# Side-chain edits in a minibinder against an organic hydroperoxide resistance regulator

The target is the organic hydroperoxide resistance transcriptional regulator from Coriobacteriales.

Target sequence: MTPANHHSGEPTSDGSPTLDQRTSKGSNAIERKPLRATSPCDATELAPIHHQLLVAFSHSNRAMQMRTRACGLKPGQPKVLEHLAFHEGCTQQDIARACVMDKSTVTSVLGRMEEAGLIERRAKAEDRRVAAVFLSEAGRSAASKVLDCRTEVDTIAWAGLDEQERAQLCSLLDRVIANLEQSEREERS

Starting binder sequence: SDDTPDMSEDEFDAAAEDVADSMYTIQNGKSSEAAKARARARIAYLVSRMSRKNRDFLAQILF

Predicted complex (target, then binder):
């Protein structure tokens, strides 16, 4: 059953001239909301999720880049260091997968990091042709700085959110990520 | 562009950082349209000086 038509004709103000005000004679006396959106998110009552993710990433990524650049790190190095902070002894292939790099790219990034003294490679005991990647002493220091940068950026990003809001945000983002990853798997198959 | 020589590592690192800064400018809601236009032109210029190897590498370290 449709909600009763409350003598409802549609709301007035369909092409309202401005947001500053209008007489309530042709409109209700309640404070008027804008009749149309005024931003790139105007397509929905909520900001489009794709746009919100893009803007949030852009600001977060910039905040990270500024801080990691100040530590002397080159593009690509911070995400490798972040991964190795928790997964020392993993293979180059593991790093490529975690950082979303192809074989050529991860080889080049790791080579540059080795030249800079940030990592070391050691043959694995069970297969000497497979190298395990470890942080050097300098690399551990650099990785610790990257994690500090991440903490600082996160602290800025969710300032004013309480613990429940922070947990909910993370949970919702995990769900969004899972949906997108599932779509990618289905497109490849 | 396929016959463009590879940038040196130092040149590439600086260009990659400049591309990242320019992309941020384009995506930042506070940037003026003039600033966004300059940033797009800057990216186009920098990419035009990159080899195919440089461009493939750039795409993976920025995205």
């Amino acid at each position: 059953m449709t909600p009763a038509n409350h003598h409802s004709g549609e709301p007035t103000s369909d092409g309202s001239p401005t947001l500053d005000q209008r007489t309530s004679k042709g409109s209700n006396a309640i404070e008027r909301k804008p009749l149309r959106a005024t931003s790139p998110c105007d397509a929905t009552e909520l900001a489009p999720i794709h746009h919100q993710l893009l803007v949030a990433f852009s600001h977060s990524n910039r905040a990270m880049q500024m801080r990691t650049r100040a530590c002397g790190l080159k593009p690509g190095q911070p995400k490798v260091l972040e991964h190795l902070a928790f997964h020392e002894g993993c293979t180059q292939q593991d790093i490529a997968r975690a950082c979303v790099m192809d074989k050529s790219t991860v080889t080049s990034v790791l080579g540059r990091m080795e030249e800079a003294g940030l990592i070391e490679r050691r043959a694995k005991a069970e297969d000497r042709r497979v190298a395990a990647v470890f942080l050097s002493e300098a690399g551990r220091s650099a990785a610790s700085k990257v994690l500090d940068c991440r903490t600082e950026v996160d602290t800025i990003a969710w300032a004013g959110l309480d613990e429940q809001e922070r947990a909910q945000l993370c949970s919702l983002l995990d769900r969004v990520i899972a949906n997108l990853e599932q779509s990618e798997r289905e497109e490849r198959s | 562009s396929d016959d463009t020589p590879d940038m040196s590592e130092d040149e590439f690192d600086a260009a990659a950082e400049d591309v990242a800064d320019s992309m941020y400018t384009i995506q930042n809601g506070k940037s003026s349209e003039a600033a966004k236009a300059r940033a797009r032109a800057r990216i186009a210029y920098l990419v035009s000086r990159m080899s195919r190897k440089n461009r493939d590498f750039l795409a993976q370290i920025l995205f």

All structures and binding effects described here are computed predictions, not laboratory measurements.

1. The first design puts histidine in place of Gln60, in the binder's third helix. Its predicted effect is unfavorable for binding. Glutamine rests against the target's Asp102 and Thr105 and hydrogen-bonds to both. Histidine yields no reliable pose, so disruption of those bonds is only an inference. The starting design stays.

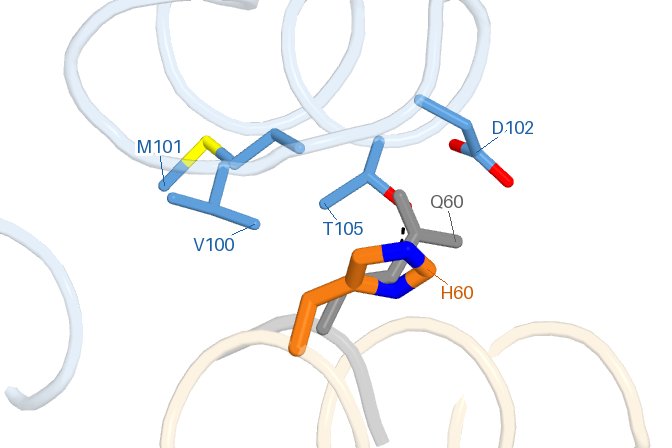
Histidine (orange) in place of Gln60 (gray), with target residues in blue, including Asp102 and Thr105. In every panel, a dashed line is a polar contact in that particular model; the text goes by what most predictions agree on, which may be fewer bonds.

2. Phenylalanine in place of Asp13, in the first helix, is predicted to be strongly affinity-enhancing. Aspartate touches the target's Lys74 and forms a salt bridge with Arg112; the ring instead lies against Ser108, Val109 and Arg112, suggesting that this patch rewards nonpolar bulk. The binder shifts, and its Asp10 takes over from its Glu9 in pairing with Arg112. This becomes the best design so far.

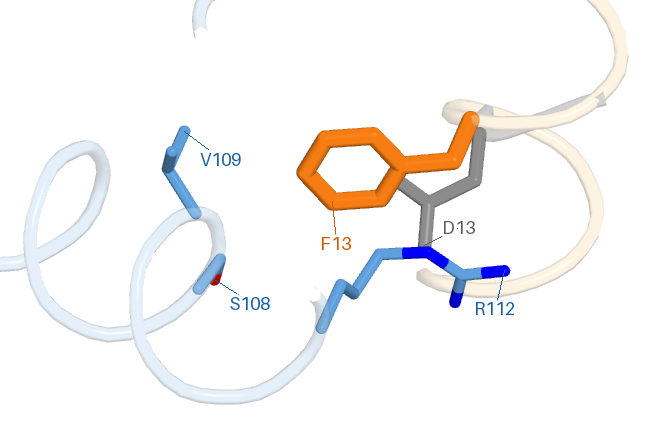
Phenylalanine in place of Asp13 near target Ser108, Val109 and Arg112, with the old binder overlaid on the new pose.

3. This design has two first-helix edits, glutamine in place of Asp10 and tyrosine in place of Asp21. In brief, predicted binding is far worse. The aspartates form salt bridges with the target's Arg112 and Arg69, respectively, while their replacements hardly reach those partners. Losing both charge pairs probably matters, but neither edit can be blamed alone. Both are dropped.

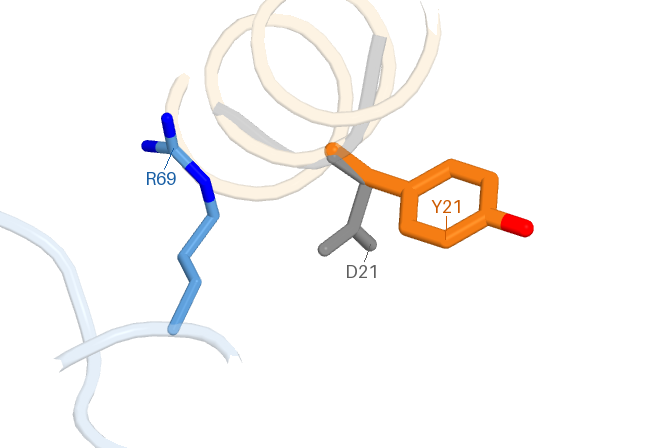
Tyrosine in place of Asp21, with target Arg69.

4. Phenylalanine in place of Gln27, in the first helix, is expected to lower affinity for the target. Either side chain leans on the target's Arg62 and Met66, so the contacts do not explain the loss. Glutamine is kept.

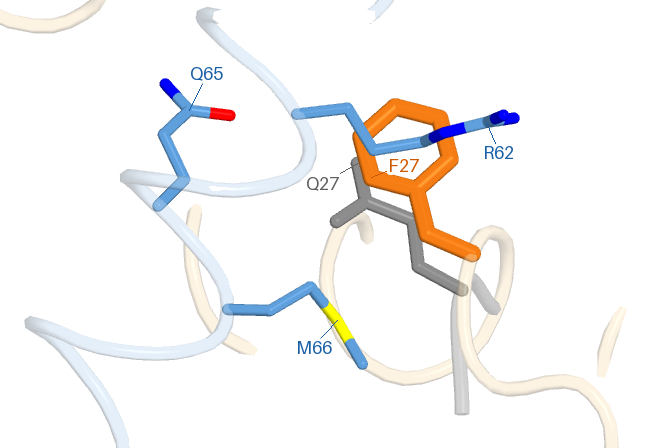
Phenylalanine in place of Gln27, with target Arg62, Gln65 and Met66.

5. Aspartate in place of Glu17 and asparagine in place of Gln27 shorten two first-helix side chains. The computed effect is favorable for binding. Asp17 keeps the salt bridges to the target's Arg69 and Lys74 and adds a backbone hydrogen bond to Arg69, which binder Ala20 now touches too. Asn27 stays against the target's Arg62 and Met66 and hydrogen-bonds to Arg62. Shorter side chains may let the helix sit more snugly, though their separate contributions are unknown. Both edits carry forward.

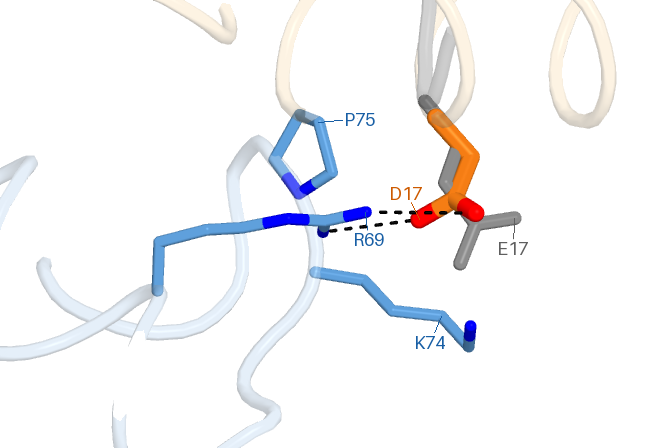
Aspartate in place of Glu17, with target Arg69, Lys74 and Pro75.

6. The design with methionine in place of Phe57, in the binder's third helix, is modelled as affinity-enhancing. Both residues cover the target's Thr105 and Ser108, but the backbone of binder Leu62 gains a hydrogen bond to target Asn61. Flexible methionine may let this helix settle better than a rigid ring does. The edit joins the best design so far.

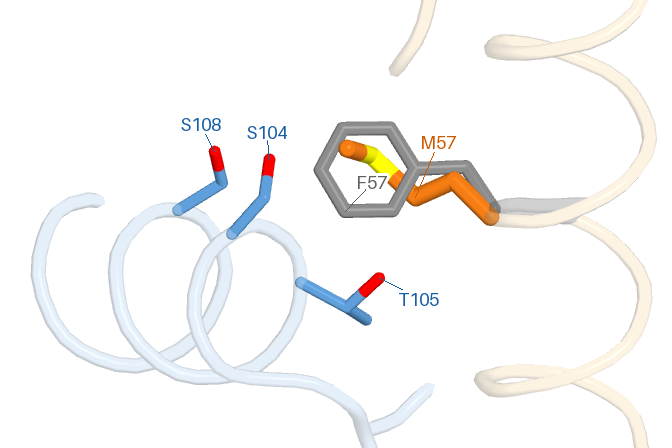
Methionine in place of binder Phe57, with target Ser104, Thr105 and Ser108.

7. Next comes glutamine in place of Asp21. In a word, the prediction is neutral. The salt bridge to target Arg69 gives way to a hydrogen bond and packing against the same arginine, which apparently compensate for the lost charge. With no clear gain, Asp21 stays.

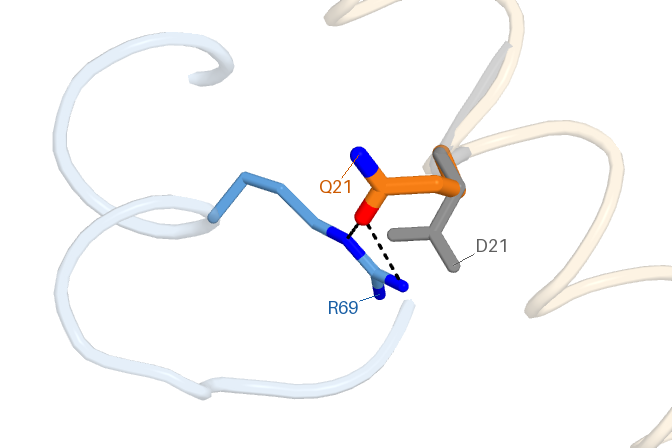
Glutamine in place of Asp21, with target Arg69.

8. Glutamate in place of Ile61, in the third helix, is expected to lower affinity. It keeps isoleucine's contacts with the target's Pro75 and Gly76, and even reaches Val109 and pairs with Arg112. However, binder Phe13 loses touch with Val109, and binder Glu9 loses its hydrogen bond to target Ser108. Taking a carboxylate out of water and disturbing its neighbors may cost more than the salt bridge returns. Ile61 is retained.

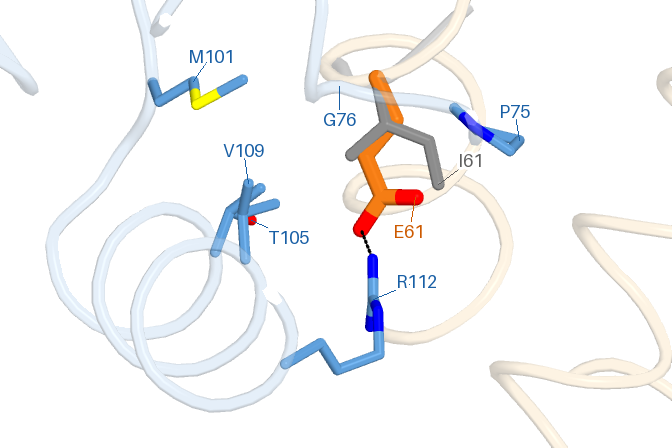
Glutamate in place of Ile61, with target residues including Pro75, Gly76, Val109 and Arg112.

9. Serine in place of Gln60 has an unfavorable predicted effect on binding. The backbone hydrogen bond to target Lys79 survives, but glutamine's bonds to the target's Asp102 and Thr105 disappear, along with its packing against Met101 and Thr105. Serine is polar but probably too short to reach, and the edit is dropped.

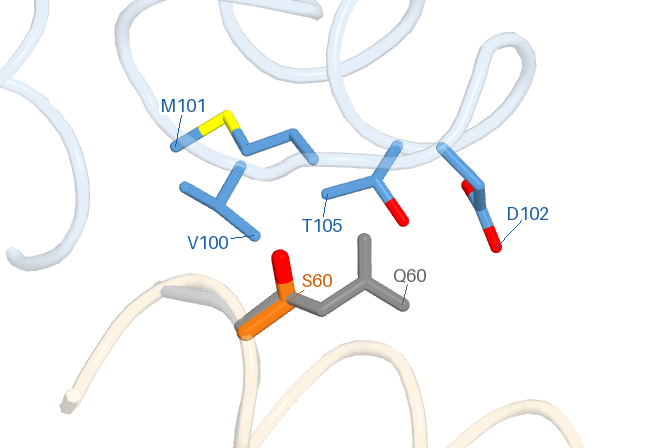
Serine in place of Gln60, with target Val100, Met101, Asp102 and Thr105.

10. Phenylalanine in place of Tyr24, in the first helix, is computed to be affinity-preserving. Both rings lie against the target's Met66 and Arg69, which suggests that the ring does the work and the hydroxyl adds little. The best design so far keeps tyrosine.

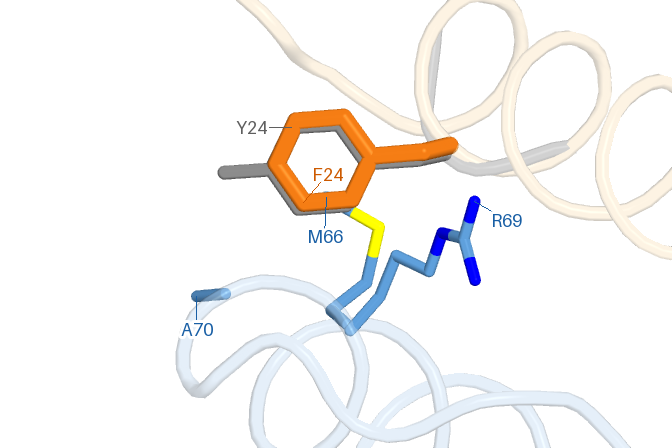
Phenylalanine in place of Tyr24, with target Met66, Arg69 and Ala70.

11. This design puts leucine in place of Asp17. One word sums up its predicted binding: worse. Leucine cannot form aspartate's salt bridges with the target's Arg69 and Lys74, and only grazes Lys74 and Pro75. Binder Ala20 also parts from Arg69. This basic patch seems to prefer a negative charge, and Asp17 stays.

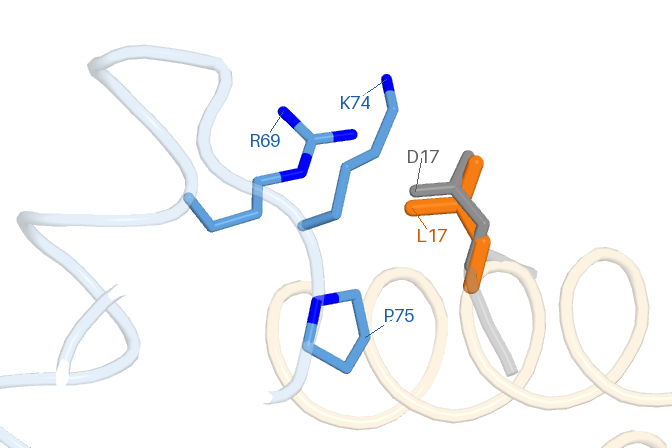
Leucine in place of Asp17, with target Arg69, Lys74 and Pro75.

12. Tyrosine in place of Asp17 is expected to lower affinity sharply. It spreads over the target's Arg69, Lys74 and Pro75 and hydrogen-bonds to the Leu73 backbone, but aspartate's salt bridges are gone. Binder Ala20 and Phe13 also lose some of their earlier packing. The ring probably unsettles the helix as well as removing a useful charge, and it is not kept.

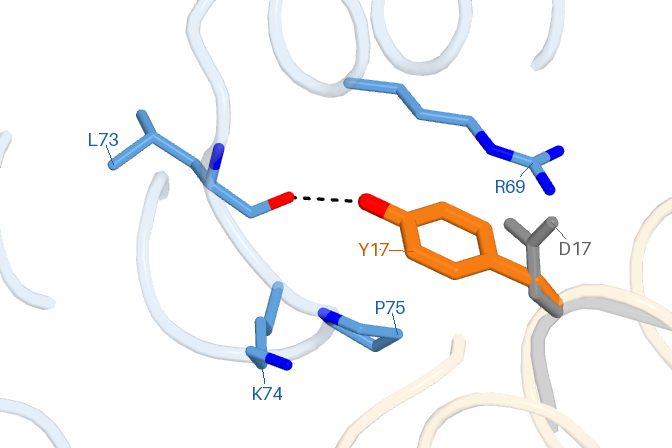
Tyrosine in place of Asp17 near target Arg69, Leu73, Lys74 and Pro75, with the old binder overlaid on the new pose.

13. Phenylalanine in place of Asp21 comes with leucine in place of Phe63, at the binder's tail. Their modelled effect is unfavorable for binding. Phe21 touches target Arg69 without the salt bridge, while Leu63 keeps the contact with target Phe57. Binder Asp17 loses its backbone bond to Arg69, and binder Ala20 and Leu62 lose some packing. Position 21 is a plausible cause, but the pair does not isolate it. Neither edit is kept.

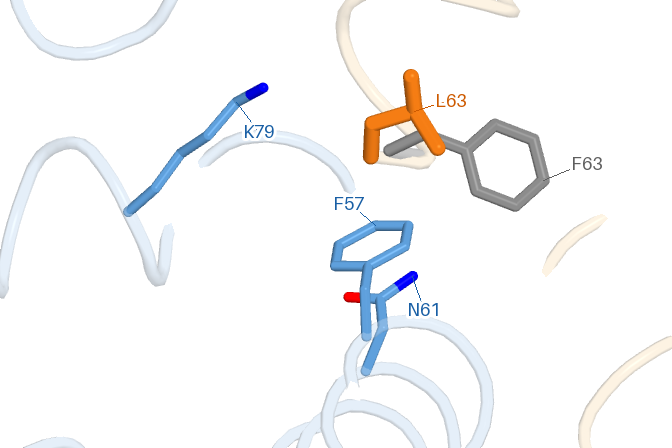
Leucine in place of Phe63, with target Phe57, Asn61 and Lys79.

14. The design with glycine in place of Phe13 is predicted to be strongly affinity-lowering. The ring's contacts with the target's Ser108, Val109 and Arg112 shrink to a faint brush with Arg112, and binder Glu9 and Asp10 lose their polar contacts. Glycine likely leaves the patch uncovered and may also loosen the helix. Phe13 stays.

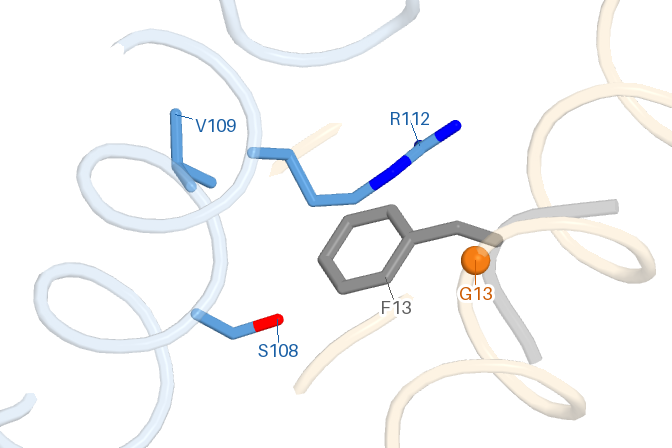
Glycine in place of Phe13, with target Ser108, Val109 and Arg112.

15. With lysine in place of Gln60, the prediction is, in a word, worse. Lysine might seem a natural partner for target Asp102, but no salt bridge appears, and only the backbone bond to target Lys79 remains. Glutamine's amide both donates and accepts hydrogen bonds, which may be why length alone cannot replace it. Gln60 is retained.

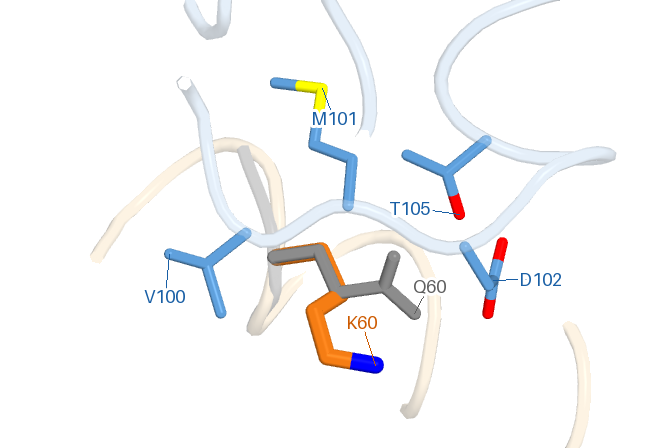
Lysine in place of Gln60, with target Val100, Met101, Asp102 and Thr105.

16. Arginine in place of Lys53, in the third helix, is expected to leave affinity about the same. Lysine only skims target Ser104, and arginine finds no lasting partner, so the position appears peripheral. The best design so far is unchanged.

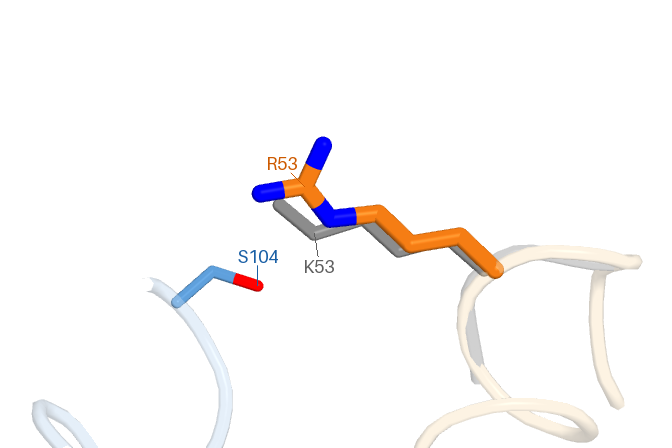
Arginine in place of Lys53, with target Ser104.

17. This design combines serine in place of Asp10 with glutamine in place of Ala20, both in the first helix. The predicted effect is neutral for binding. Serine gives up the salt bridge to target Arg112. Glutamine keeps alanine's contacts with the target's Arg69 and Pro75 and adds a hydrogen bond to the Leu73 backbone. Binder Asp17 switches from Arg69 and Lys74 to Arg112. Gains and losses may cancel, and neither edit is adopted.

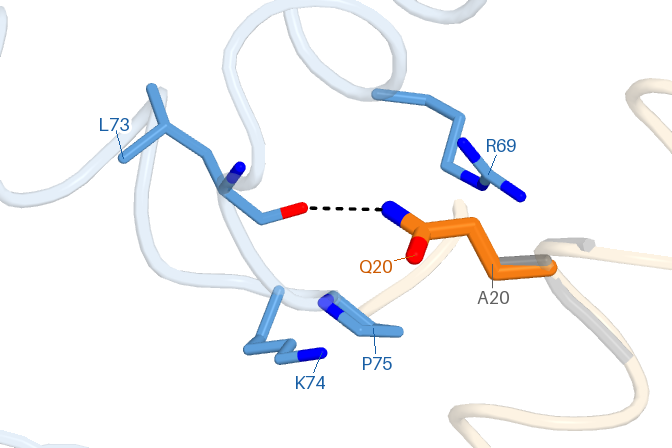
Glutamine in place of Ala20, with target Arg69, Leu73, Lys74 and Pro75.

The best design overall is design 6, carrying Phe13, Asp17, Asn27 and Met57. Its predicted binding is far better than that of the start, and its interface is modelled with confidence.

Final sequence: SDDTPDMSEDEFFAAADDVADSMYTINNGKSSEAAKARARARIAYLVSRMSRKNRDMLAQILF

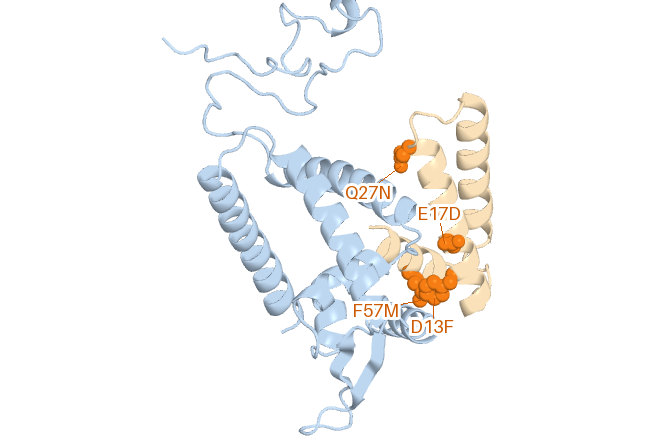
The final complex, with the target pale blue, the binder pale orange and side chains that differ from the start as orange spheres.

Along the binder's first helix, the predictions favor a large nonpolar side chain at position 13, covering the target's Ser108, Val109 and Arg112, and a short acidic one at 17, facing Arg69 and Lys74. Position 21 accepts aspartate or glutamine, and position 24 tyrosine or phenylalanine. At 27, an amide is preferred to phenylalanine.

Along the third helix, they favor methionine at 57, glutamine at 60 to hydrogen-bond with the target's Asp102 and Thr105, and nonpolar isoleucine at 61 against the target's Pro75 and Gly76.

They argue against glycine at 13, leucine or tyrosine at 17, histidine, serine or lysine at 60, and glutamate at 61. Aromatic residues at 21 are suspect, though they appear only alongside other edits. An added contact is no guarantee of better predicted binding, especially when neighboring residues lose theirs.